The binder covers a largely helical face of Crooked neck protein from Pentapetalae, where aromatic and aliphatic side chains lie among charged ones. The structures here are model-generated, and every effect on binding is predicted from them, not measured.

The target sequence is: MGSSCYSLPRVDQLWYKYIHMEEMLGNVAGARYIFWRWMTWMPDQHGWLSYIKFELRYNEIDKARAIFKRFVQCHPKVSAWIRFAKFEMENGEIERGRNCYERAVEKLADDEDAKRLLVVFPEFEDKFKDGQAKEV

The starting design, an 80-residue minibinder, is: LHQQMQDIMLDFMIKLILANEELAKDYDKALKLFEKFIKEQGVDEDDYEDFFDYFKLMHKVVFGEEDDEDFEKEYYNDDQ

In silico complex, binder last:
Amino acid sequence: MGSSCYSLPRVDQLWYKYIHMEEMLGNVAGARYIFWRWMTWMPDQHGWLSYIKFELRYNEIDKARAIFKRFVQCHPKVSAWIRFAKFEMENGEIERGRNCYERAVEKLADDEDAKRLLVVFPEFEDKFKDGQAKEV
Amino acid sequence: LHQQMQDIMLDFMIKLILANEELAKDYDKALKLFEKFIKEQGVDEDDYEDFFDYFKLMHKVVFGEEDDEDFEKEYYNDDQ
């Protein structure tokens, strides 16, 4: 009942440290490969978020988006979708961010955290209105 | 060579951690196991010094405890 590979203590941090080592050596492609191997071990959300941060650190927006798409499938939680939407909004992809919220509402309507979407979505609408002068 | 070392190291790390995490922390024992592993993989003896230097660095970074608090803080603080 309590034993599985993805619940081993400190295993995720060991993967993270190894990636750090390869980055210190200047081997970014190698670090990326270790991340890819690591994701097949079903890491927690922090593992996925560290992978996304890695790609953003190297300005790989398209790679970060691809990782987010996998992240929300592997961790189908309201918080994961909100992070995905914020990523899109912070990168100027307002319509992609809105689509993330719409998909989250469709997929997670019965989730106990679904009310967060109702709070966060109006905040995005206000920010989008302020950030883009949509004057008629 | 570096790609070969990385591939072999990853396979070794996975095997060792799954088998015995405490053994992995013991550098001398882990090095002996690593030497046996690279021999089984058919690594050219001319490359052994490079593999051992790579292992030494990996072991220091991954299994060293000097920066554990900093790594743990960074890993779990994704939202900073």
């Amino acid at each position: 009942m309590g034993s599985s590979c993805y619940s081993l203590p400190r295993v995720d941090q060991l993967w993270y440290k190894y990636i750090h080592m390869e980055e210190m050596l200047g081997n970014v492609a190698g670090a990326r490969y270790i991340f890819w191997r690591w994701m097949t071990w079903m890491p927690d959300q922090h593992g996925w978020l560290s992978y996304i941060k890695f790609e953003l650190r190297y300005n790989e927006i398209d790679k970060a988006r691809a990782i987010f798409k996998r992240f929300v499938q592997c961790h189908p939680k309201v918080s994961a979708w909100i992070r995905f939407a914020k990523f899109e909004m912070e990168n100027g992809e307002i319509e992609r961010g809105r689509n993330c919220y719409e998909r989250a509402v469709e997929k997670l309507a019965d989730d106990e955290d679904a009310k967060r979407l109702l709070v966060v979505f109006p905040e995005f609408e206000d920010k989008f209105k302020d950030g883009q002068a949509k004057e008629v | 060579l570096h790609q070969q070392m990385q591939d072999i190291m990853l396979d070794f790390m996975i095997k060792l951690i799954l088998a015995n995490e405490e053994l992995a922390k013991d550098y001398d024992k882990a090095l002996k196991l690593f030497e046996k592993f690279i021999k089984e993989q058919g690594v050219d003896e001319d490359d052994y010094e490079d593999f051992f230097d790579y292992f030494k660095l990996m072991h220091k970074v991954v299994f060293g405890e000097e920066d554990d608090e900093d790594f743990e803080k960074e890993y779990y603080n994704d939202d900073q």

Binder helix 1 runs across target Trp15, Tyr18, Ile34 and Trp41, helix 4 lies against target Tyr18 and Met21, and helix 5 reaches target Tyr16 and His46. Each design mutates the incumbent, the best binder so far.

Consider Tyr76→Phe in helix 5, where the tyrosine rests against target His46. Predicted affinity is neither raised nor lowered relative to the starting design. The phenylalanine keeps that contact and adds target Gln13, so the hydroxyl seems dispensable. A tie leaves the incumbent in place.

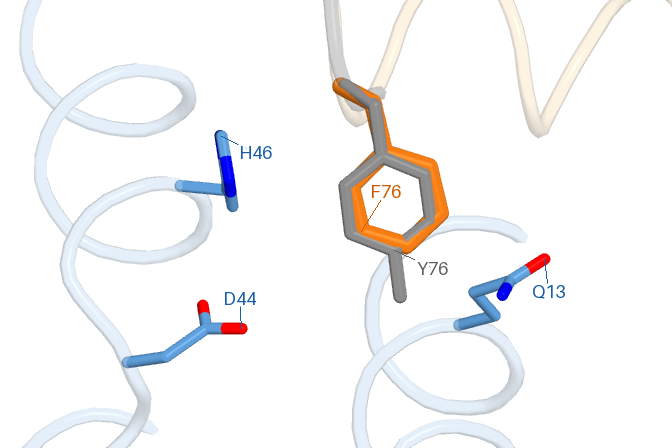
Tyr76→Phe beside target Gln13, Asp44 and His46, with the old side chain gray, the new one orange and target residues blue. Each close-up shows one of several predicted models, with close polar atoms joined by dashes; the text goes by what most predictions agree on, which may be fewer bonds.

The next design modifies helix 1 through His2→Tyr, replacing a hydrogen-bond partner of target Glu22 and Asn27. Computed affinity holds steady. The tyrosine bonds to and lies against Glu22 but lets go of Asn27, apparently an even trade.

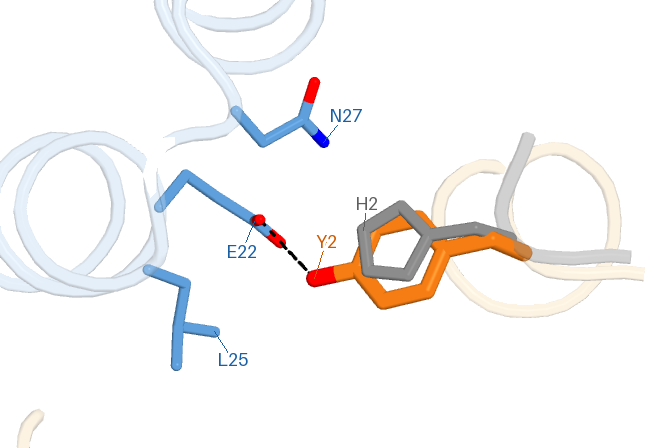
His2→Tyr with target Glu22, Leu25 and Asn27.

Binding is evaluated for Asp78→Ala, which removes a hydrogen bond between the binder's tail and target His46. In the model this neither helps nor hurts. The alanine only grazes target Lys53, suggesting that the lost bond is worth little, as is common where water competes.

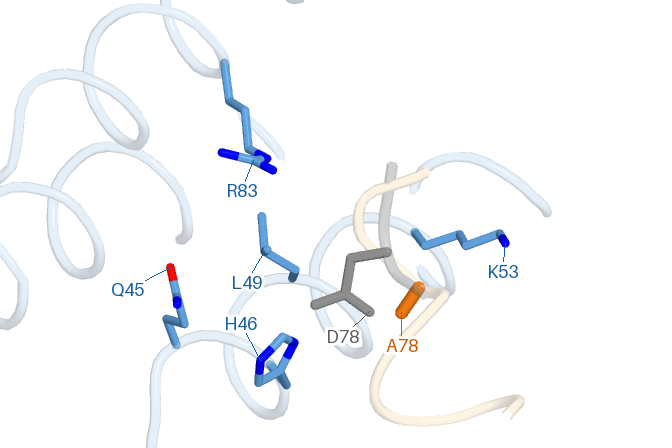
Asp78→Ala near target His46, Lys53 and Arg83.

Asp68→Glu/Tyr76→Phe alters two helix 5 residues, one salt-bridged to target Lys17 and the other against target His46. The pair probably makes no difference to binding, by the prediction. The longer acid keeps the bridge and the phenylalanine again meets target Gln13 and His46, so the chemistry is largely conserved.

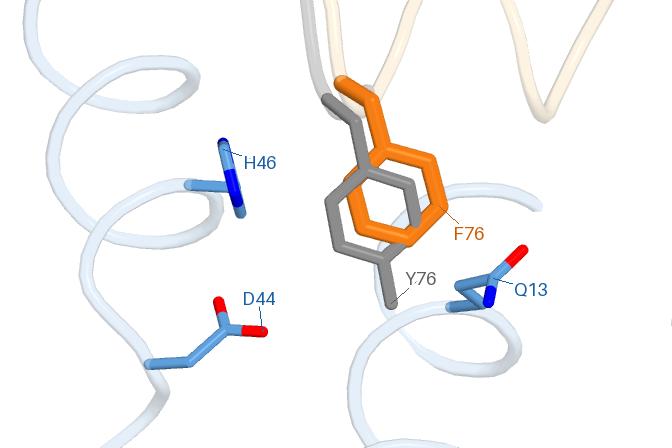
Tyr76→Phe, one mutation of the pair, with target Gln13, Asp44 and His46.

Gln6→Ile replaces a helix 1 residue that touches target Gly30 and Ile34 and hydrogen-bonds to the Gly30 backbone. With this mutation the binder is predicted to bind more avidly, and it becomes the incumbent. Isoleucine gives up the bond but fits against target Gly30, Tyr33 and Ile34, while binder Gln3 and Asp7 gain hydrogen bonds to that tyrosine. This mostly nonpolar patch seems to prefer a branched hydrocarbon to an amide that must shed water.

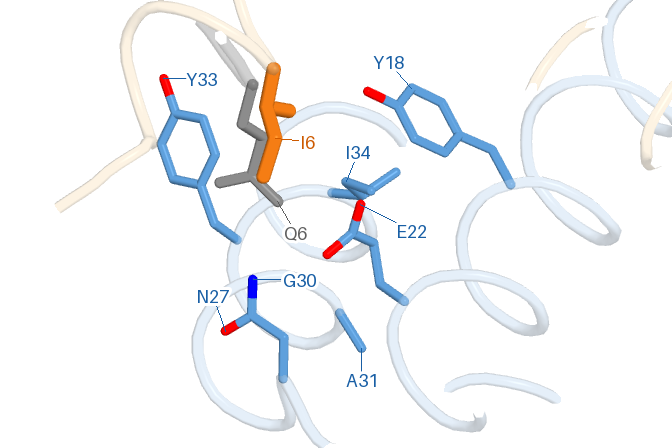
Gln6→Ile among target Tyr18, Gly30, Tyr33 and Ile34.

Now consider Ile6→Val, which takes one carbon from the side chain lying on target Gly30, Tyr33 and Ile34. Modelled affinity is lowered, so Ile6 stays. Valine still meets Tyr33 and Ile34 but no longer reaches Gly30. Being hydrophobic is apparently not enough: the residue must also fill the space a glycine leaves open.

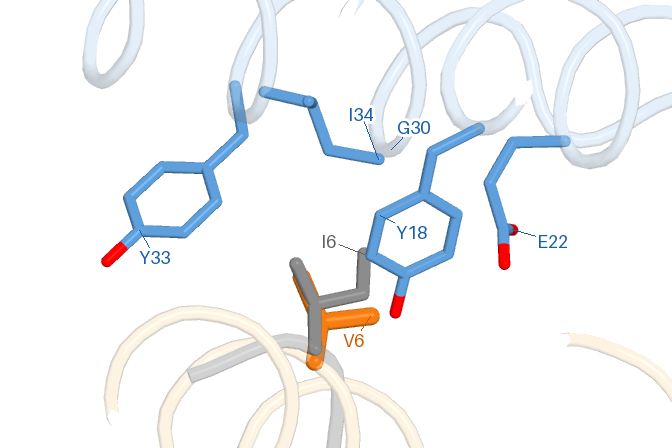
Ile6→Val with target Gly30, Tyr33 and Ile34.

Further along helix 1, the binder is modified through Met13→Tyr, at a contact with target Leu14. Its predicted affinity falls. The ring still touches Leu14, but binder Leu18 loses target Val11 and binder Gln3 loses its bond to target Tyr33. A rigid ring may seat the helix less well than flexible methionine, though other contacts are gained and the cause is unclear.

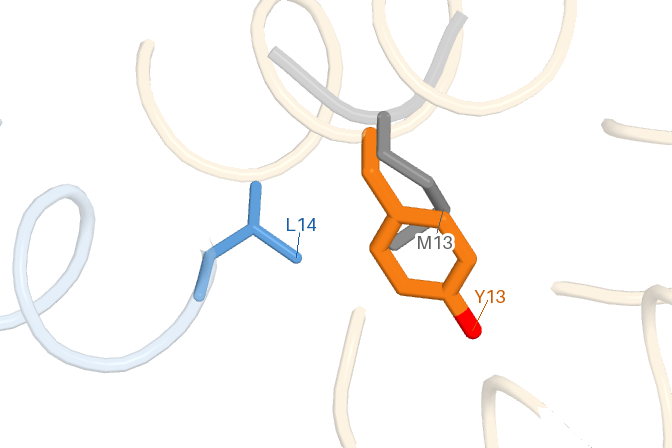
Met13→Tyr beside target Leu14.

His2→Tyr is evaluated again, now alongside Ile6, with the histidine still bonded to target Glu22 and Asn27. It neither helps nor hurts computed binding. Tyrosine touches both and bonds only to Glu22, so either polar ring appears to serve here, and the histidine remains.

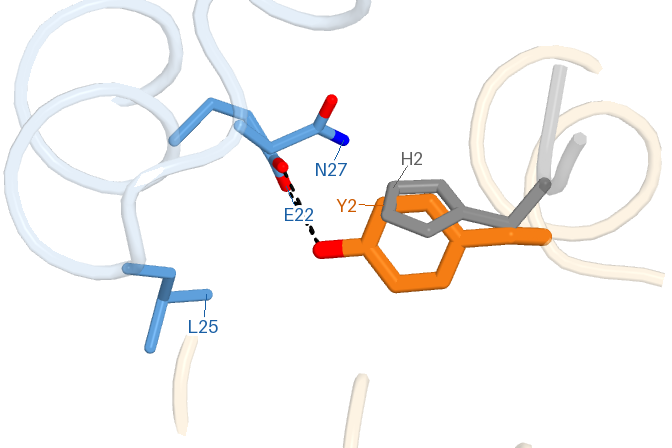
His2→Tyr in the Ile6 background, with target Glu22, Leu25 and Asn27.

Asp79→Tyr changes a tail residue that only brushes target Arg83. The modelling says this probably leaves binding unchanged. Tyrosine could in principle stack on an arginine, but here its contact is just as marginal as the aspartate's.

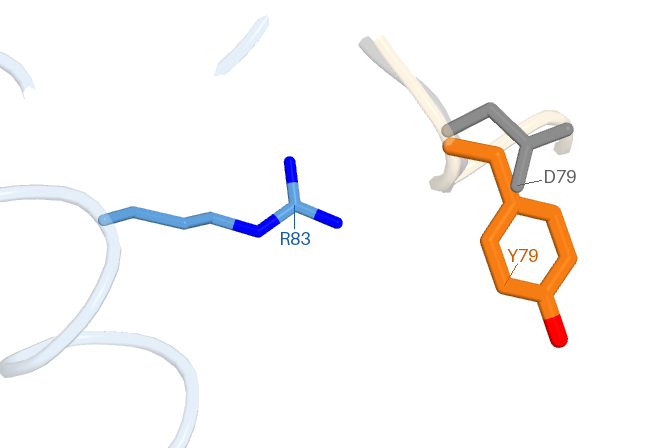
Asp79→Tyr near target Arg83.

In Ile14→Arg/Phe71→Ile, the original helix 1 isoleucine lies on target Trp15 and Trp41, and the helix 5 phenylalanine on target Asp12, Gln13, Tyr16 and Lys17. With both mutations, the binder is expected to bind much as before. Arginine keeps both tryptophans, plausibly using its aliphatic stem, and the new isoleucine keeps Tyr16 and Lys17. Opposing effects could be hidden in the pair, and neither mutation is retained.

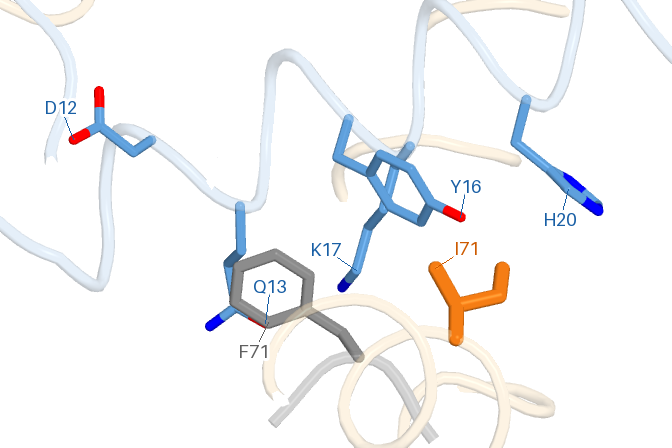
Phe71→Ile with target Asp12, Gln13, Tyr16 and Lys17.

Consider Tyr54→Phe in helix 4. The tyrosine hydrogen-bonds to target Tyr18 and Glu22 and also presses against target Met21. Relative to the incumbent, predicted affinity is lowered sharply. Phenylalanine makes neither bond and loses the close packing too, merely skimming target Glu22 and Leu25. The hydroxyl likely both satisfies the target's polar groups and holds the ring in place, in contrast to binder position 76, where the same deletion passes unnoticed.

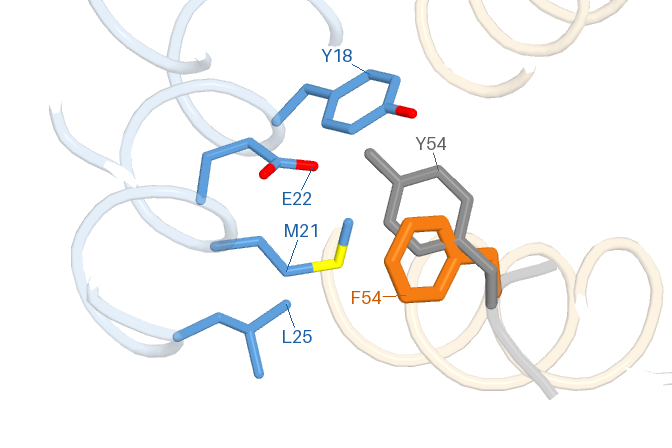
Tyr54→Phe with target Tyr18, Met21, Glu22 and Leu25.

The binder is next modified through Asp67→Gln/Tyr75→Lys. The loop aspartate hardly reaches target Lys17, while the helix 5 tyrosine sits among target Asp12, Tyr16, Trp38, His46 and Gly47, bonding to target Asp44 and the Gly47 backbone. Computed affinity falls. The glutamine stays peripheral, and the lysine retains only His46. Emptying the tyrosine's pocket is the likelier cause, although the two mutations are not tested apart.

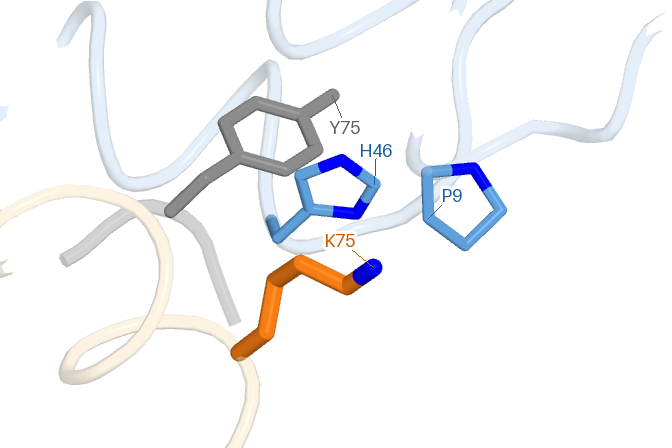
Tyr75→Lys near target Pro9 and His46, with the old binder laid onto the new pose.

Binding is then evaluated for Tyr54→His/Met58→Leu. Both original helix 4 residues contact target Tyr18 and Met21, and the tyrosine supplies the bonds to target Tyr18 and Glu22. The pair helps predicted binding and joins Ile6 in a new incumbent. Histidine preserves both hydrogen bonds, which phenylalanine could not, and leucine keeps the methionine's partners while adding target Leu14. Binder Ile6 also gains target Tyr18. Snugger packing around an intact polar anchor would explain the gain, but neither mutation can be credited alone.

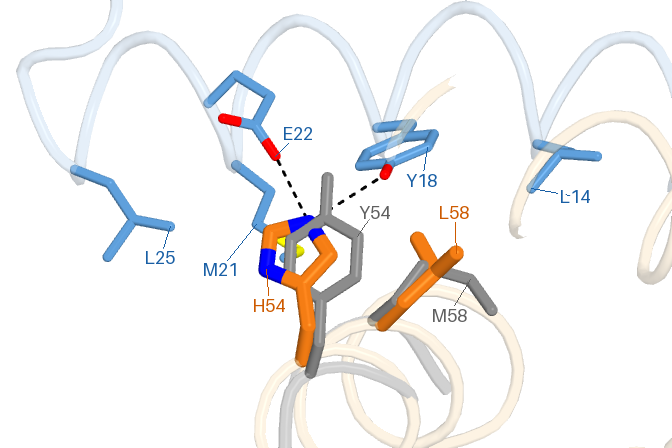
Tyr54→His/Met58→Leu with target Leu14, Tyr18, Met21 and Glu22.

Glu72→Gln/Asp78→Glu acts near the binder's C terminus. Glu72 lies on target Ser7 and Leu8 and bonds to the latter's backbone, while Asp78 bonds to target His46 and, through its own backbone, to target Arg83. The pair probably has no effect on modelled binding. Gln72 makes only glancing contact and Glu78 keeps just the backbone bond, again suggesting that these outlying polar contacts contribute little.

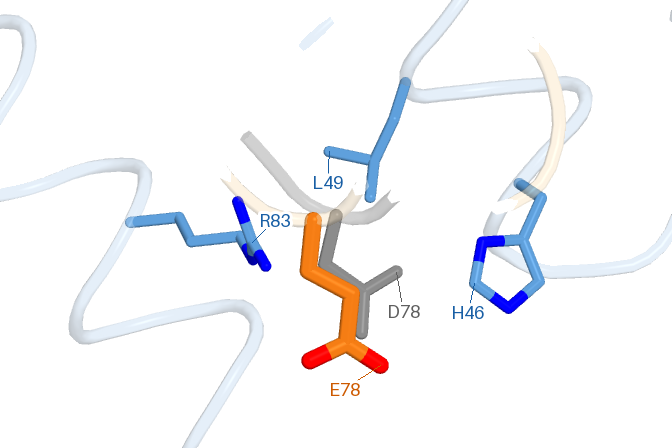
Asp78→Glu with target His46, Leu49 and Arg83.

Val62→Ala/Glu74→Asp shortens two side chains. The helix 4 valine touches target Arg10 and Leu14, its backbone bonding to target Arg10 and Lys17, and the helix 5 glutamate grazes target Tyr16. With these mutations the binder may well bind just as before, according to the model. Alanine keeps only the backbone bond to Arg10, while aspartate gains a hydrogen bond to Tyr16. The changes may cancel, or each may be small.

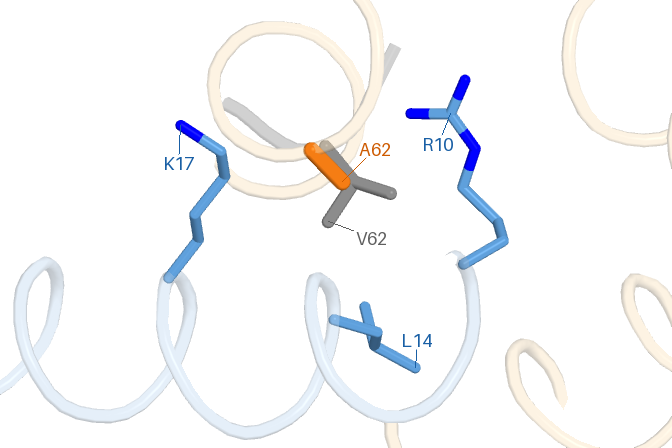
Val62→Ala with target Arg10, Leu14 and Lys17.

Consider Ile14→Trp, at the helix 1 position spanning target Trp15 and Trp41. Predicted affinity is lowered. The indole contacts target Val11, Leu14 and Trp15 but leaves Trp41, and binder Ile17 and Leu18 both lose target Val11. The broad ring seems to displace its neighbors, whereas the slender arginine tried earlier could keep both tryptophans.

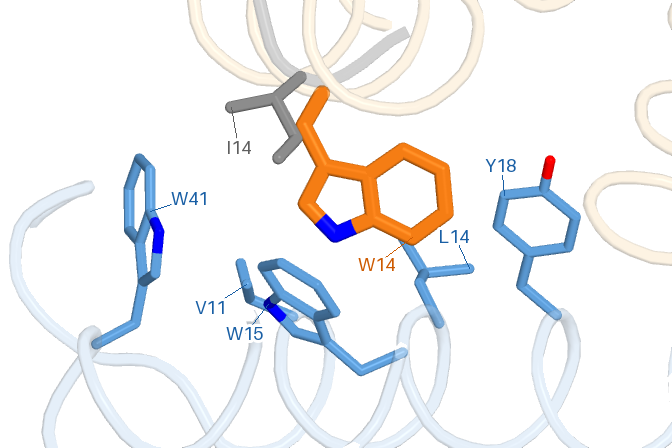
Ile14→Trp among target Val11, Leu14, Trp15 and Trp41.

Through Leu10→Phe/Leu57→Phe, the binder exchanges two leucines for rings. Leu10 in helix 1 nestles among target Trp15, Tyr18, Ile34 and Arg37, and Leu57 in helix 4 covers target Met21 and Leu25. Computed affinity falls steeply. Phe10 trades target Arg37 for Leu14, Phe57 loses target Leu25, and binder Ile17 comes away from target Val11 and Leu14. The rings are probably too bulky for this close fit, though the damage cannot be assigned to either one.

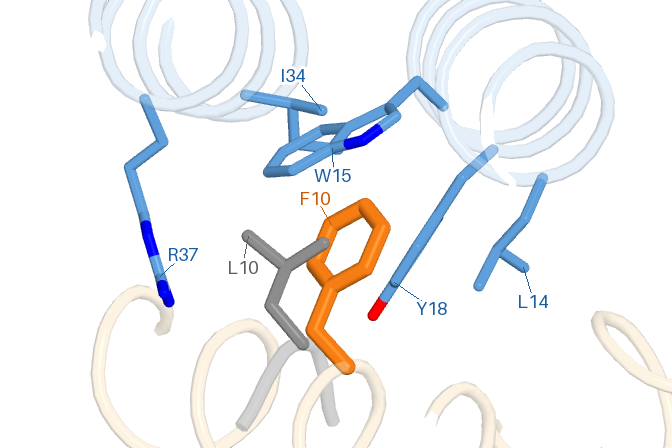
Leu10→Phe with target Leu14, Trp15, Tyr18, Ile34 and Arg37.

The best design overall carries Gln6→Ile/Tyr54→His/Met58→Leu. It is predicted to bind far better than the start, and its interface is modelled with confidence.

Its sequence is: LHQQMIDIMLDFMIKLILANEELAKDYDKALKLFEKFIKEQGVDEDDYEDFFDHFKLLHKVVFGEEDDEDFEKEYYNDDQ

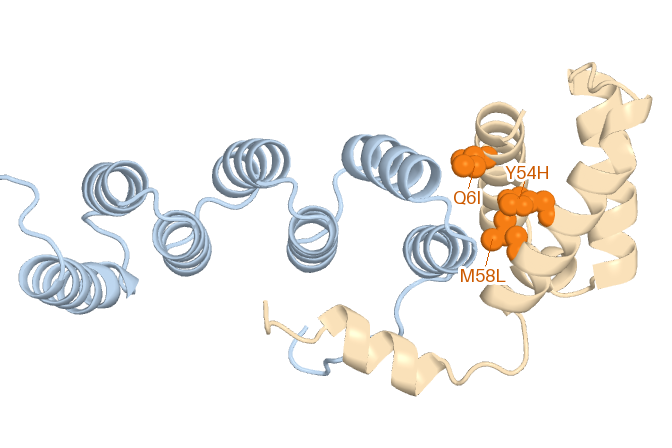
The whole final complex, with the target pale blue, the binder pale orange and the side chains that differ from the start as orange spheres.

What the predictions favor against this target is closely fitted aliphatic packing from helices 1 and 4, secured by a few well-placed polar groups. Binder position 6 does best with isoleucine, nonpolar and long enough to cover target Gly30, Tyr33 and Ile34. Position 54 wants a ring that can hydrogen-bond to target Tyr18 and Glu22, and histidine there with leucine at 58 is the best combination tried. The models also favor keeping methionine at 13 and isoleucine at 14 and, on the evidence of paired mutations, leucines at 10 and 57 and tyrosine at 75, in its pocket by target Trp38 and Asp44.

They argue against putting large aromatics at binder positions 13 and 14, or at 10 and 57 together, against shortening residue 6, and against stripping the hydrogen-bonding group from residue 54. The substitutions tried at binder positions 2, 68, 72, 76, 78 and 79 leave predicted binding about where it was, so those sites appear to offer latitude but little gain.